User: The target is a recombinase from Bacteroidales, possibly just one domain of it: MNEVKPKRLTIPILQQRLDQIFSEYIRLRDANDNGFCRCITCGSIWRWQAIQNGHYIDRRHIGARYDDRNCNPQCSSCNIGLRGNLDKYKRAIIEKHGVKVLEELEATKRSSEKWTTADYQEKITYYKAEVKRIRKEKGL

The starting design is a 72-residue minibinder: QESAIEVLEKVLSKEKIEVLKKVPGYPSIMEKFDKGKASEVLKDLEKVREEAKKRGDEELVKVAEEFMKMLR

Predicted structure:
């Protein structure tokens, strides 16, 4: 056994892995065929590798953390500097998905949902396949 | 990670890239592009295109427009 063993597959480790692949998925989902996407809140254009996955409902809420409707490419100025730029983000969610979806997302703050290791593993498998498919489809 | 020049080579021929390299601001544009700052690159290319139009450099106008198009 060498010094670099894989860490045990605990919930925190699996969550970190899913965060990474889900972020790739979101940025690739919204990238054009040349690999450029727009910040959901300010409209600035970035290479998909240079932009972040911004959450409207904070990612501490598991019910929203991996919800496609809650996640969009967002530049670091908006996501970090403006702490999500939430007034503009809210308007973008309403425009994109409607007020009903916004209300559903807000309701996730009251959820006590818990995921098992199997839940995380299923999502990791799913989004790895989606990233591979999208990269092939767009030539990225 | 794919470099800025590798991305550009997917869209512009070698000859067109050589035209672009002669622009005085080329190193700055490519630095911004390598950092993924496409909107800043667009602003720079708009200026390159307008200056090229004023002096009748039709080849550079077309190259700038092709680069701008890939970013949108």
């Amino acid at each position: 056994m060498n010094e670099v063993k894989p860490k045990r597959l605990t919930i925190p480790i699996l969550q970190q892995r899913l965060d990474q692949i889900f972020s790739e998925y979101i940025r690739l989902r919204d990238a054009n065929d040349n690999g450029f996407c727009r910040c959901i809140t300010c409209g600035s254009i970035w290479r998909w590798q240079a932009i972040q996955n911004g959450h409207y409902i904070d990612r501490r809420h598991i019910g929203a953390r991996y919800d496609d409707r809650n996640c969009n490419p967002q530049c670091s100025s908006c996501n970090i500097g403006l702490r999500g730029n939430l007034d503009k983000y809210k308007r973008a969610i309403i425009e994109k998905h409607g007020v009903k979806v916004l209300e559903e997302l807000e309701a996730t703050k009251r959820s006590s949902e818990k995921w098992t290791t199997a839940d995380y593993q299923e999502k990791i498998t799913y989004y790895k396949a989606e990233v591979k498919r999208i990269r092939k489809e767009k030539g990225l | 990670q794919e470099s800025a020049i590798e991305v550009l080579e997917k869209v512009l021929s070698k000859e067109k890239i050589e035209v672009l390299k002669k622009v005085p601001g080329y190193p700055s544009i490519m630095e911004k592009f390598d950092k993924g700052k496409a909107s800043e690159v667009l602003k720079d290319l708009e200026k390159v295109r307008e200056e090229a139009k004023k002096r009748g450099d039709e080849e550079l106008v077309k190259v700038a427009e092709e680069f701008m198009k890939m970013l949108r």

Where do they meet?

Model: All the structures and binding outcomes here are computed predictions, and none comes from an experiment. The site centres on the target's strand residues F36, I45, W46 and R47, with N32 and N34 in a nearby loop. Binder G36 pairs backbone to backbone with target R47, as A38 and S39 do with target I45. Binder F33, A38, M70 and L71 gather around target F36, and K37 rests against target W46.

User: In the first step, how does the binder fare with V7A and L42P?

Model: It is predicted to fare far worse. V7 in helix 1 only grazes target R47, and L42 in helix 4 only grazes target I45, yet the variant has no reliable placement. Proline disrupts helices and alanine removes hydrophobic bulk, so the binder's own fold may suffer. The starting design remains the current lead.

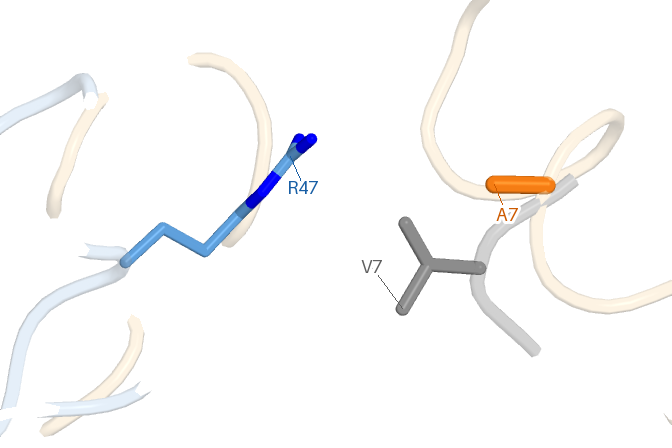
V7A near target R47, with the variant laid onto the earlier pose; the old side chain is gray, the new one orange and the target's residues blue. Dashes in these pictures mark polar contacts in a single prediction; only those that persist from model to model count as bonds in the text.

User: Does the variant with K35D and S39N gain or lose affinity?

Model: It loses a great deal of predicted affinity and is dropped. In helix 4, N39 keeps the backbone pairing with target I45 and leans against S44 and I45, but lacks serine's additional hydrogen bond to the I45 backbone. At the end of helix 3, D35 reverses a charge and gives up a faint contact with target W46. Either change could be responsible.

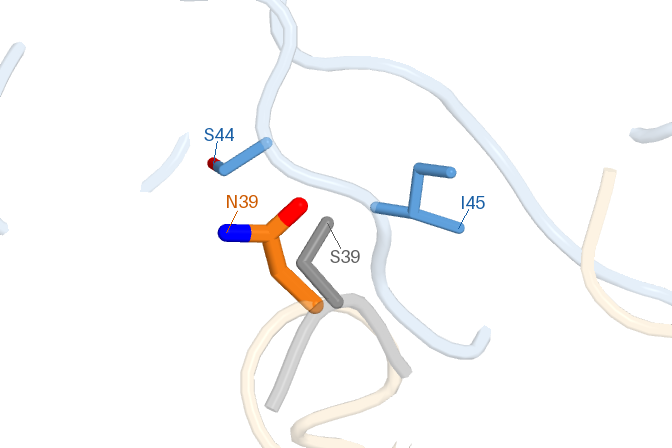
S39N beside target S44 and I45.

User: Do D34A and K35L strengthen binding?

Model: No, predicted binding stays about the same, so the current lead stands. Both helix 3 residues are peripheral: A34 loses a light touch on target R47, and L35 still brushes target A50 but no longer W46. Binder M70 shifts its packing from target F36 to N34. Neither charge appears essential here.

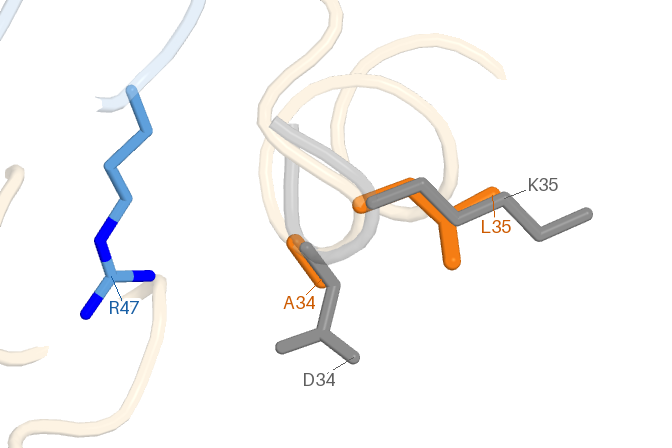
D34A and K35L with target R47.

User: How does K10H with G36M compare with the current lead?

Model: It fares far worse in the prediction and is discarded. K10 in helix 1 only skims target G139, whereas loop residue G36 bonds to the backbone of target R47. The variant finds no dependable binding position. Glycine may allow a loop shape that methionine resists, though the histidine could also contribute.

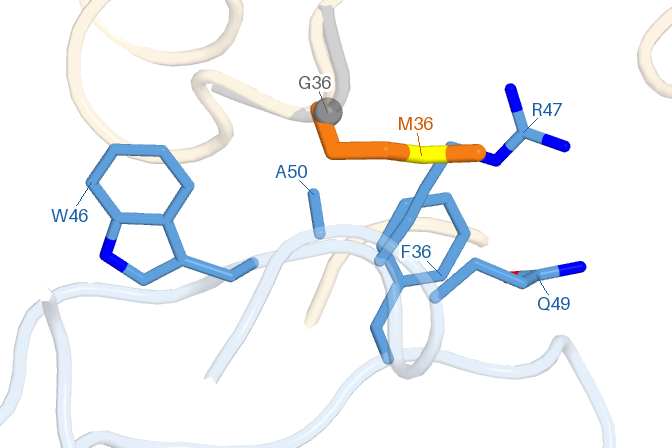
G36M laid onto the earlier pose, among target F36, W46, R47, Q49 and A50.

User: Is affinity gained or lost with S3Y and L71F?

Model: The variant gains predicted affinity and becomes the current lead. In helix 5, L71 packs against target F36 alone, while F71 also reaches I45, plausibly because its broad ring covers more of this hydrophobic patch. In helix 1, Y3 lies against target R47, which serine hardly reaches. The backbone hydrogen bond from binder E2 to R47 gives way to one from D34, and M70 adds contacts with target N32 and N34. The two substitutions' shares can't be separated.

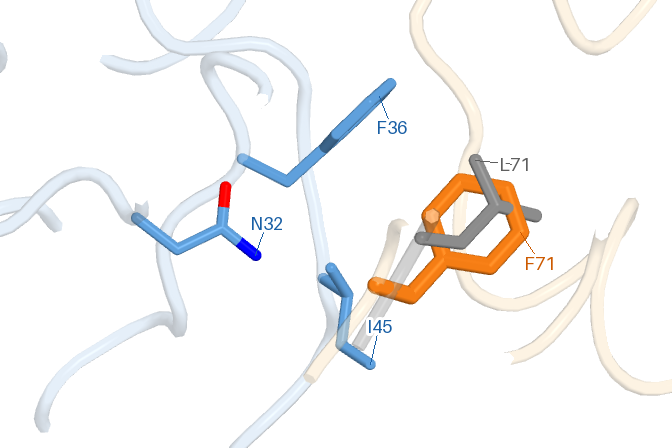
L71F with target N32, F36 and I45.

User: Do M70K and F71E make binding stronger?

Model: No, modelled binding gets much weaker, and neither is kept. In the current lead, these helix 5 residues cover target F36, with M70 also against N34 and F71 against I45. The variant has no trustworthy pose, probably because charged groups are costly to bury on a hydrophobic surface.

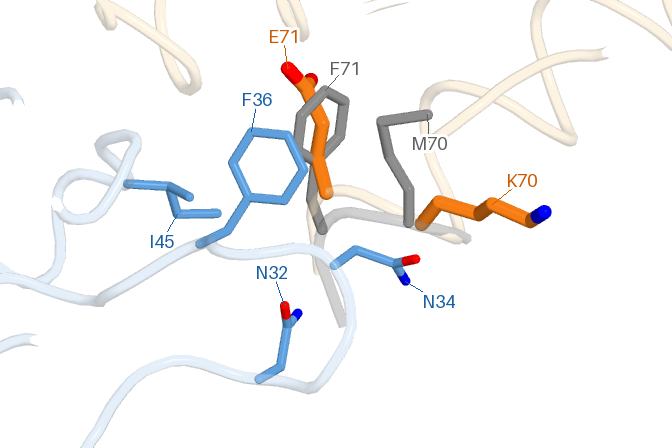
M70K and F71E with target N32, N34, F36 and I45.

User: How does the binder do with F71D and R72L?

Model: It is expected to do far worse, so the current lead is unchanged. The terminal R72 makes only glancing contact with target N32, but F71 covers target F36 and I45. Again no convincing complex emerges. Both variants with an acid at 71 suggest a need for hydrophobic bulk there, although each carries a second change.

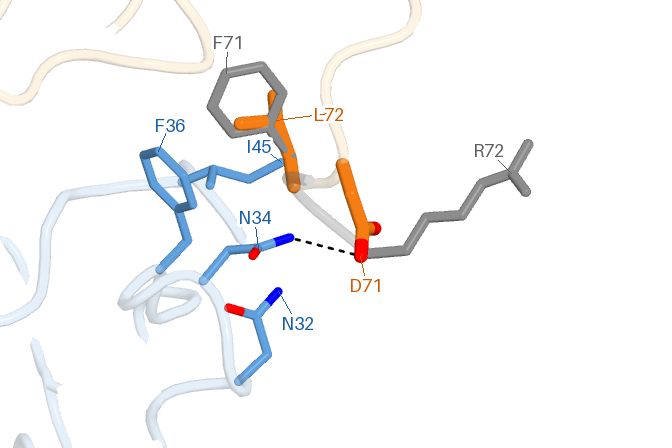
F71D and R72L with target N32, N34, F36 and I45.

User: What happens to affinity with V7I and K10R?

Model: Predicted affinity rises, and this variant takes over as the current lead. In helix 1, R10 hydrogen-bonds to the backbone of target G139, which lysine only skims; arginine's reach and branched donor group suit an exposed carbonyl. I7 lightly touches target F36 and R47, where valine has no consistent contact, and binder S39 settles against target S44. The new bond is a plausible cause, but I7 may help too.

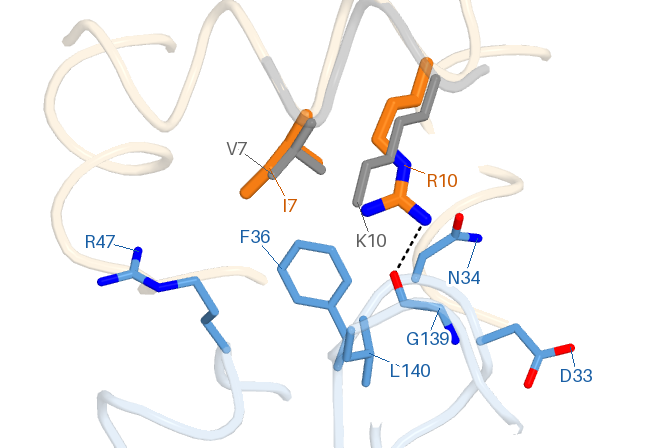
V7I and K10R with target D33, N34, F36, R47, G139 and L140.

User: Is binding strengthened by K37M and S39G?

Model: No, it is predicted to weaken, and both are set aside. In the loop, M37 rests against target W46 as lysine does, and binder A38 now touches W46 too. G39 keeps the backbone pairing with target I45 but loses serine's extra hydrogen bond and its contact with target S44. Those losses, or glycine's flexibility in helix 4, may explain the decline.

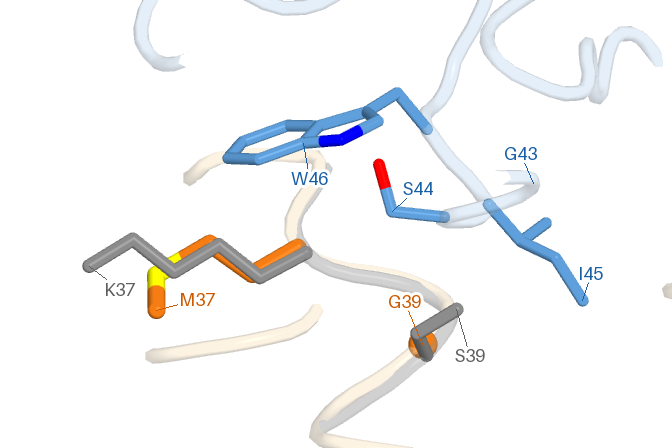
K37M and S39G with target G43, S44, I45 and W46.

User: How does A38G with M70I fare?

Model: It fares better in the prediction and is the new current lead. G38, at the start of helix 4, keeps its backbone bond to target I45 but gives up alanine's packing against F36 and I45. In helix 5, I70 preserves methionine's backbone bonds to target N32 and N34 and its contact with N34 and F36. Binder S39 no longer leans on target S44. These contacts don't explain the gain, though the stiffer isoleucine or a closer backbone fit might.

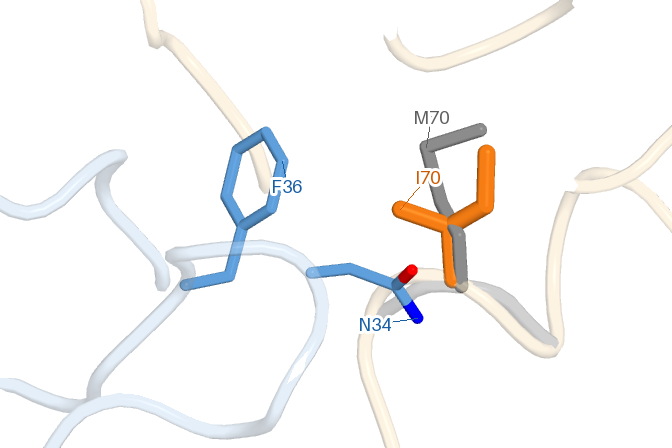
M70I beside target N34 and F36.

User: Do R10L and S39F add affinity or cost it?

Model: They cost a great deal of computed affinity and are not carried forward. Leucine cannot make the side-chain hydrogen bond from R10 to target G139, and phenylalanine replaces the small polar S39 right where the binder pairs with target I45. The variant cannot be placed with confidence, perhaps owing to both lost bonding and crowding.

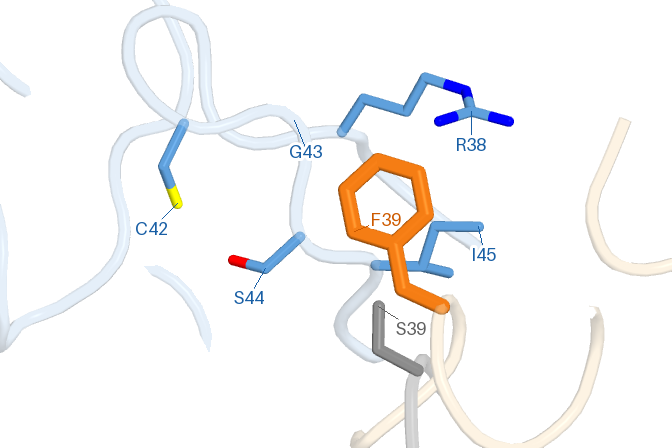
S39F among target R38, C42, G43, S44 and I45.

User: Do D34E and F71L tighten binding?

Model: No, predicted binding gets weaker, so the current lead stays. E34 keeps aspartate's hydrogen bond to target R47, which uses the binder's backbone. L71 still meets target F36 but no longer I45, and binder I70 loses its backbone bond to target N34. Together with the earlier L71F step, this points to the ring's value, without isolating it.

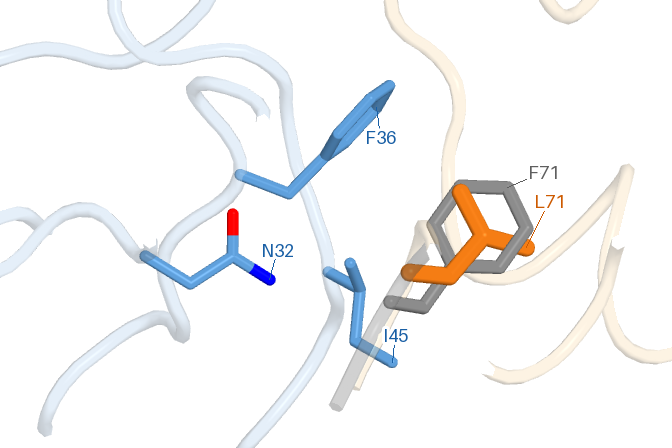
F71L with target N32, F36 and I45.

User: How do R10T and S39H compare with the current lead?

Model: The pair is predicted to fare worse and is dropped. T10 has no lasting target contact, so the bond to target G139 disappears. H39 keeps serine's hydrogen bonding to target I45 and adds contact with S44, I45 and W46. A larger residue can therefore fit at 39, and the shorter side chain at 10 may be the greater cost.

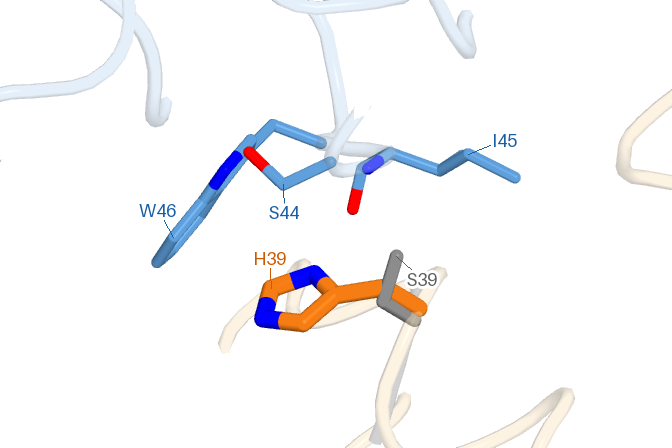
S39H with target S44, I45 and W46.

User: Does F33Y with G36M raise or lower affinity?

Model: It lowers predicted affinity sharply, and neither is retained. In helix 3, Y33 still meets target F36, but positions 33, 34 and 36 all lose their backbone hydrogen bonds to target R47. M36 presses against target R47 and A50 instead. Binder E2 and I7 gain contacts with R47, and R10 bonds to target N34, apparently without compensating. Both G36M variants suggest that this loop favors glycine.

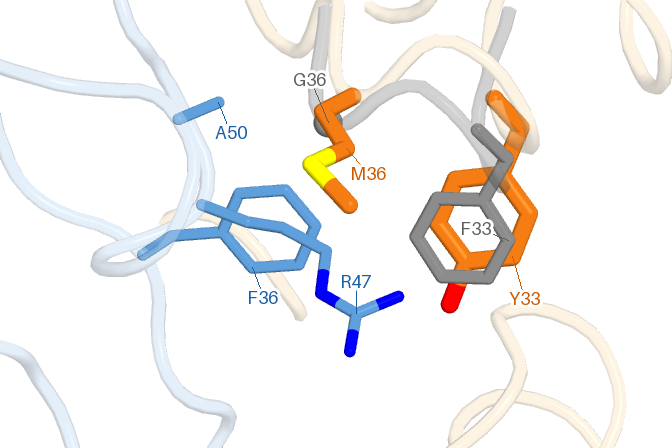
F33Y and G36M with target F36, R47 and A50.

User: Would K37I and G38I strengthen binding?

Model: No, modelled binding gets far weaker, leaving the current lead in place. I37 loses lysine's contact with target W46. I38 packs against target F36 and I45, and Y3 against R47, but the hydrogen bonds from binder positions 36, 38 and 39 to the target strand vanish. The branched side chains probably hold the two backbones apart.

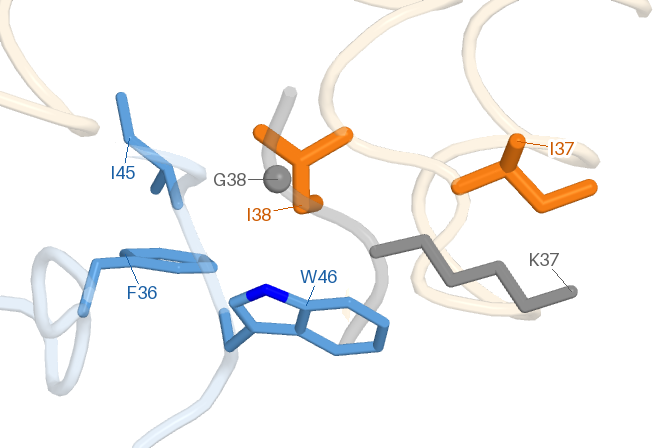
K37I and G38I with target F36, I45 and W46.

User: How does the variant with I7R and S39V fare?

Model: It is expected to fare far worse and is discarded. I7 only brushes target N34 and R47, while S39 hydrogen-bonds to target I45; the variant has no well-defined pose. Valine lacks serine's hydroxyl, and arginine at 7 could disturb the binder's packing or repel R47.

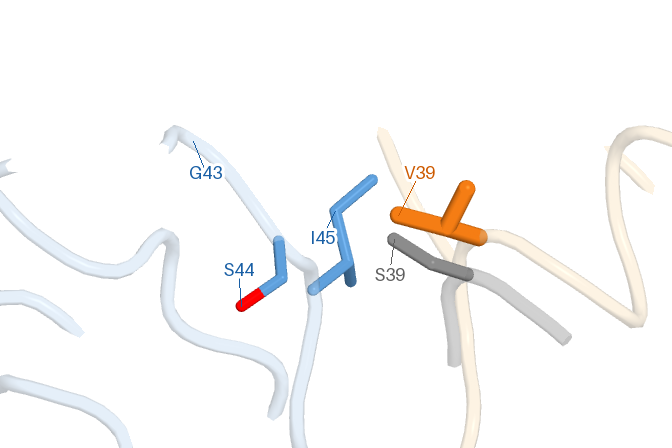
S39V with target G43, S44 and I45.

User: Is there a gain or a loss with R10A and L42R?

Model: There is a large predicted loss, and neither substitution is kept. Alanine cannot reach target G139 as R10 does. L42 scarcely meets target I45, so a charge there may chiefly disturb the packing of helix 4. With no credible placement for the variant, both explanations remain inferences.

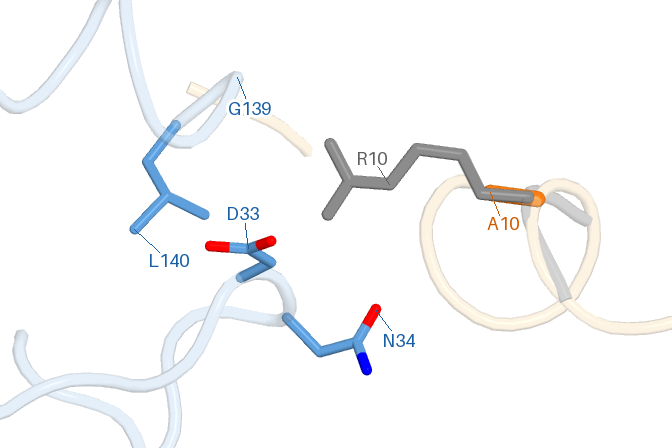
R10A laid onto the earlier pose, with target D33, N34, G139 and L140.

User: Which design is best overall?

Model: The one from the A38G and M70I step, which also carries S3Y, V7I, K10R and L71F. It is predicted to bind far better than the starting design, with a confidently modelled interface: QEYAIEILERVLSKEKIEVLKKVPGYPSIMEKFDKGKGSEVLKDLEKVREEAKKRGDEELVKVAEEFMKIFR

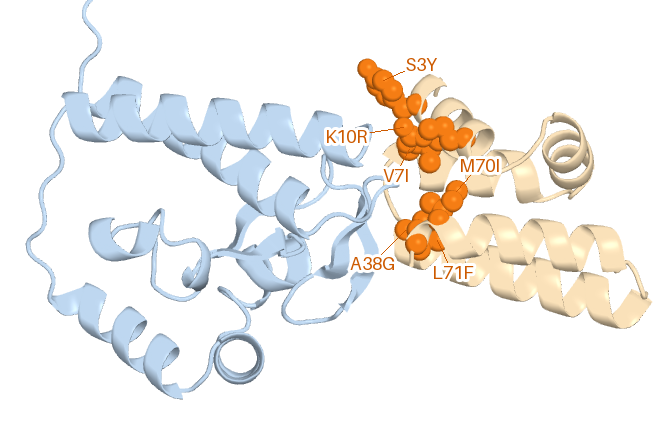
The final complex, with the target pale blue, the binder pale orange and the side chains that differ from the start as orange spheres.

User: What does this target want from a binder?

Model: The predictions favor close backbone contact with its strand at I45 and R47. That suits glycine at binder position 36, glycine or alanine at 38, and serine at 39, with the backbones of 33 and 34 also bonding to R47. A long side chain at 37, lysine or methionine, lies against target W46.

They also favor hydrophobic cover for target F36 and I45, supplied by F33, I70 and F71, while the binder's C-terminal backbone bonds to target N32 and N34. Arginine at 10 adds a link to target G139.

They disfavor charges at 70 and 71, methionine at 36, branched bulk at 37 and 38, nonpolar residues at 39, shorter side chains at 10, and proline or arginine at 42. Because every step changes two residues, these preferences for individual positions are inferred.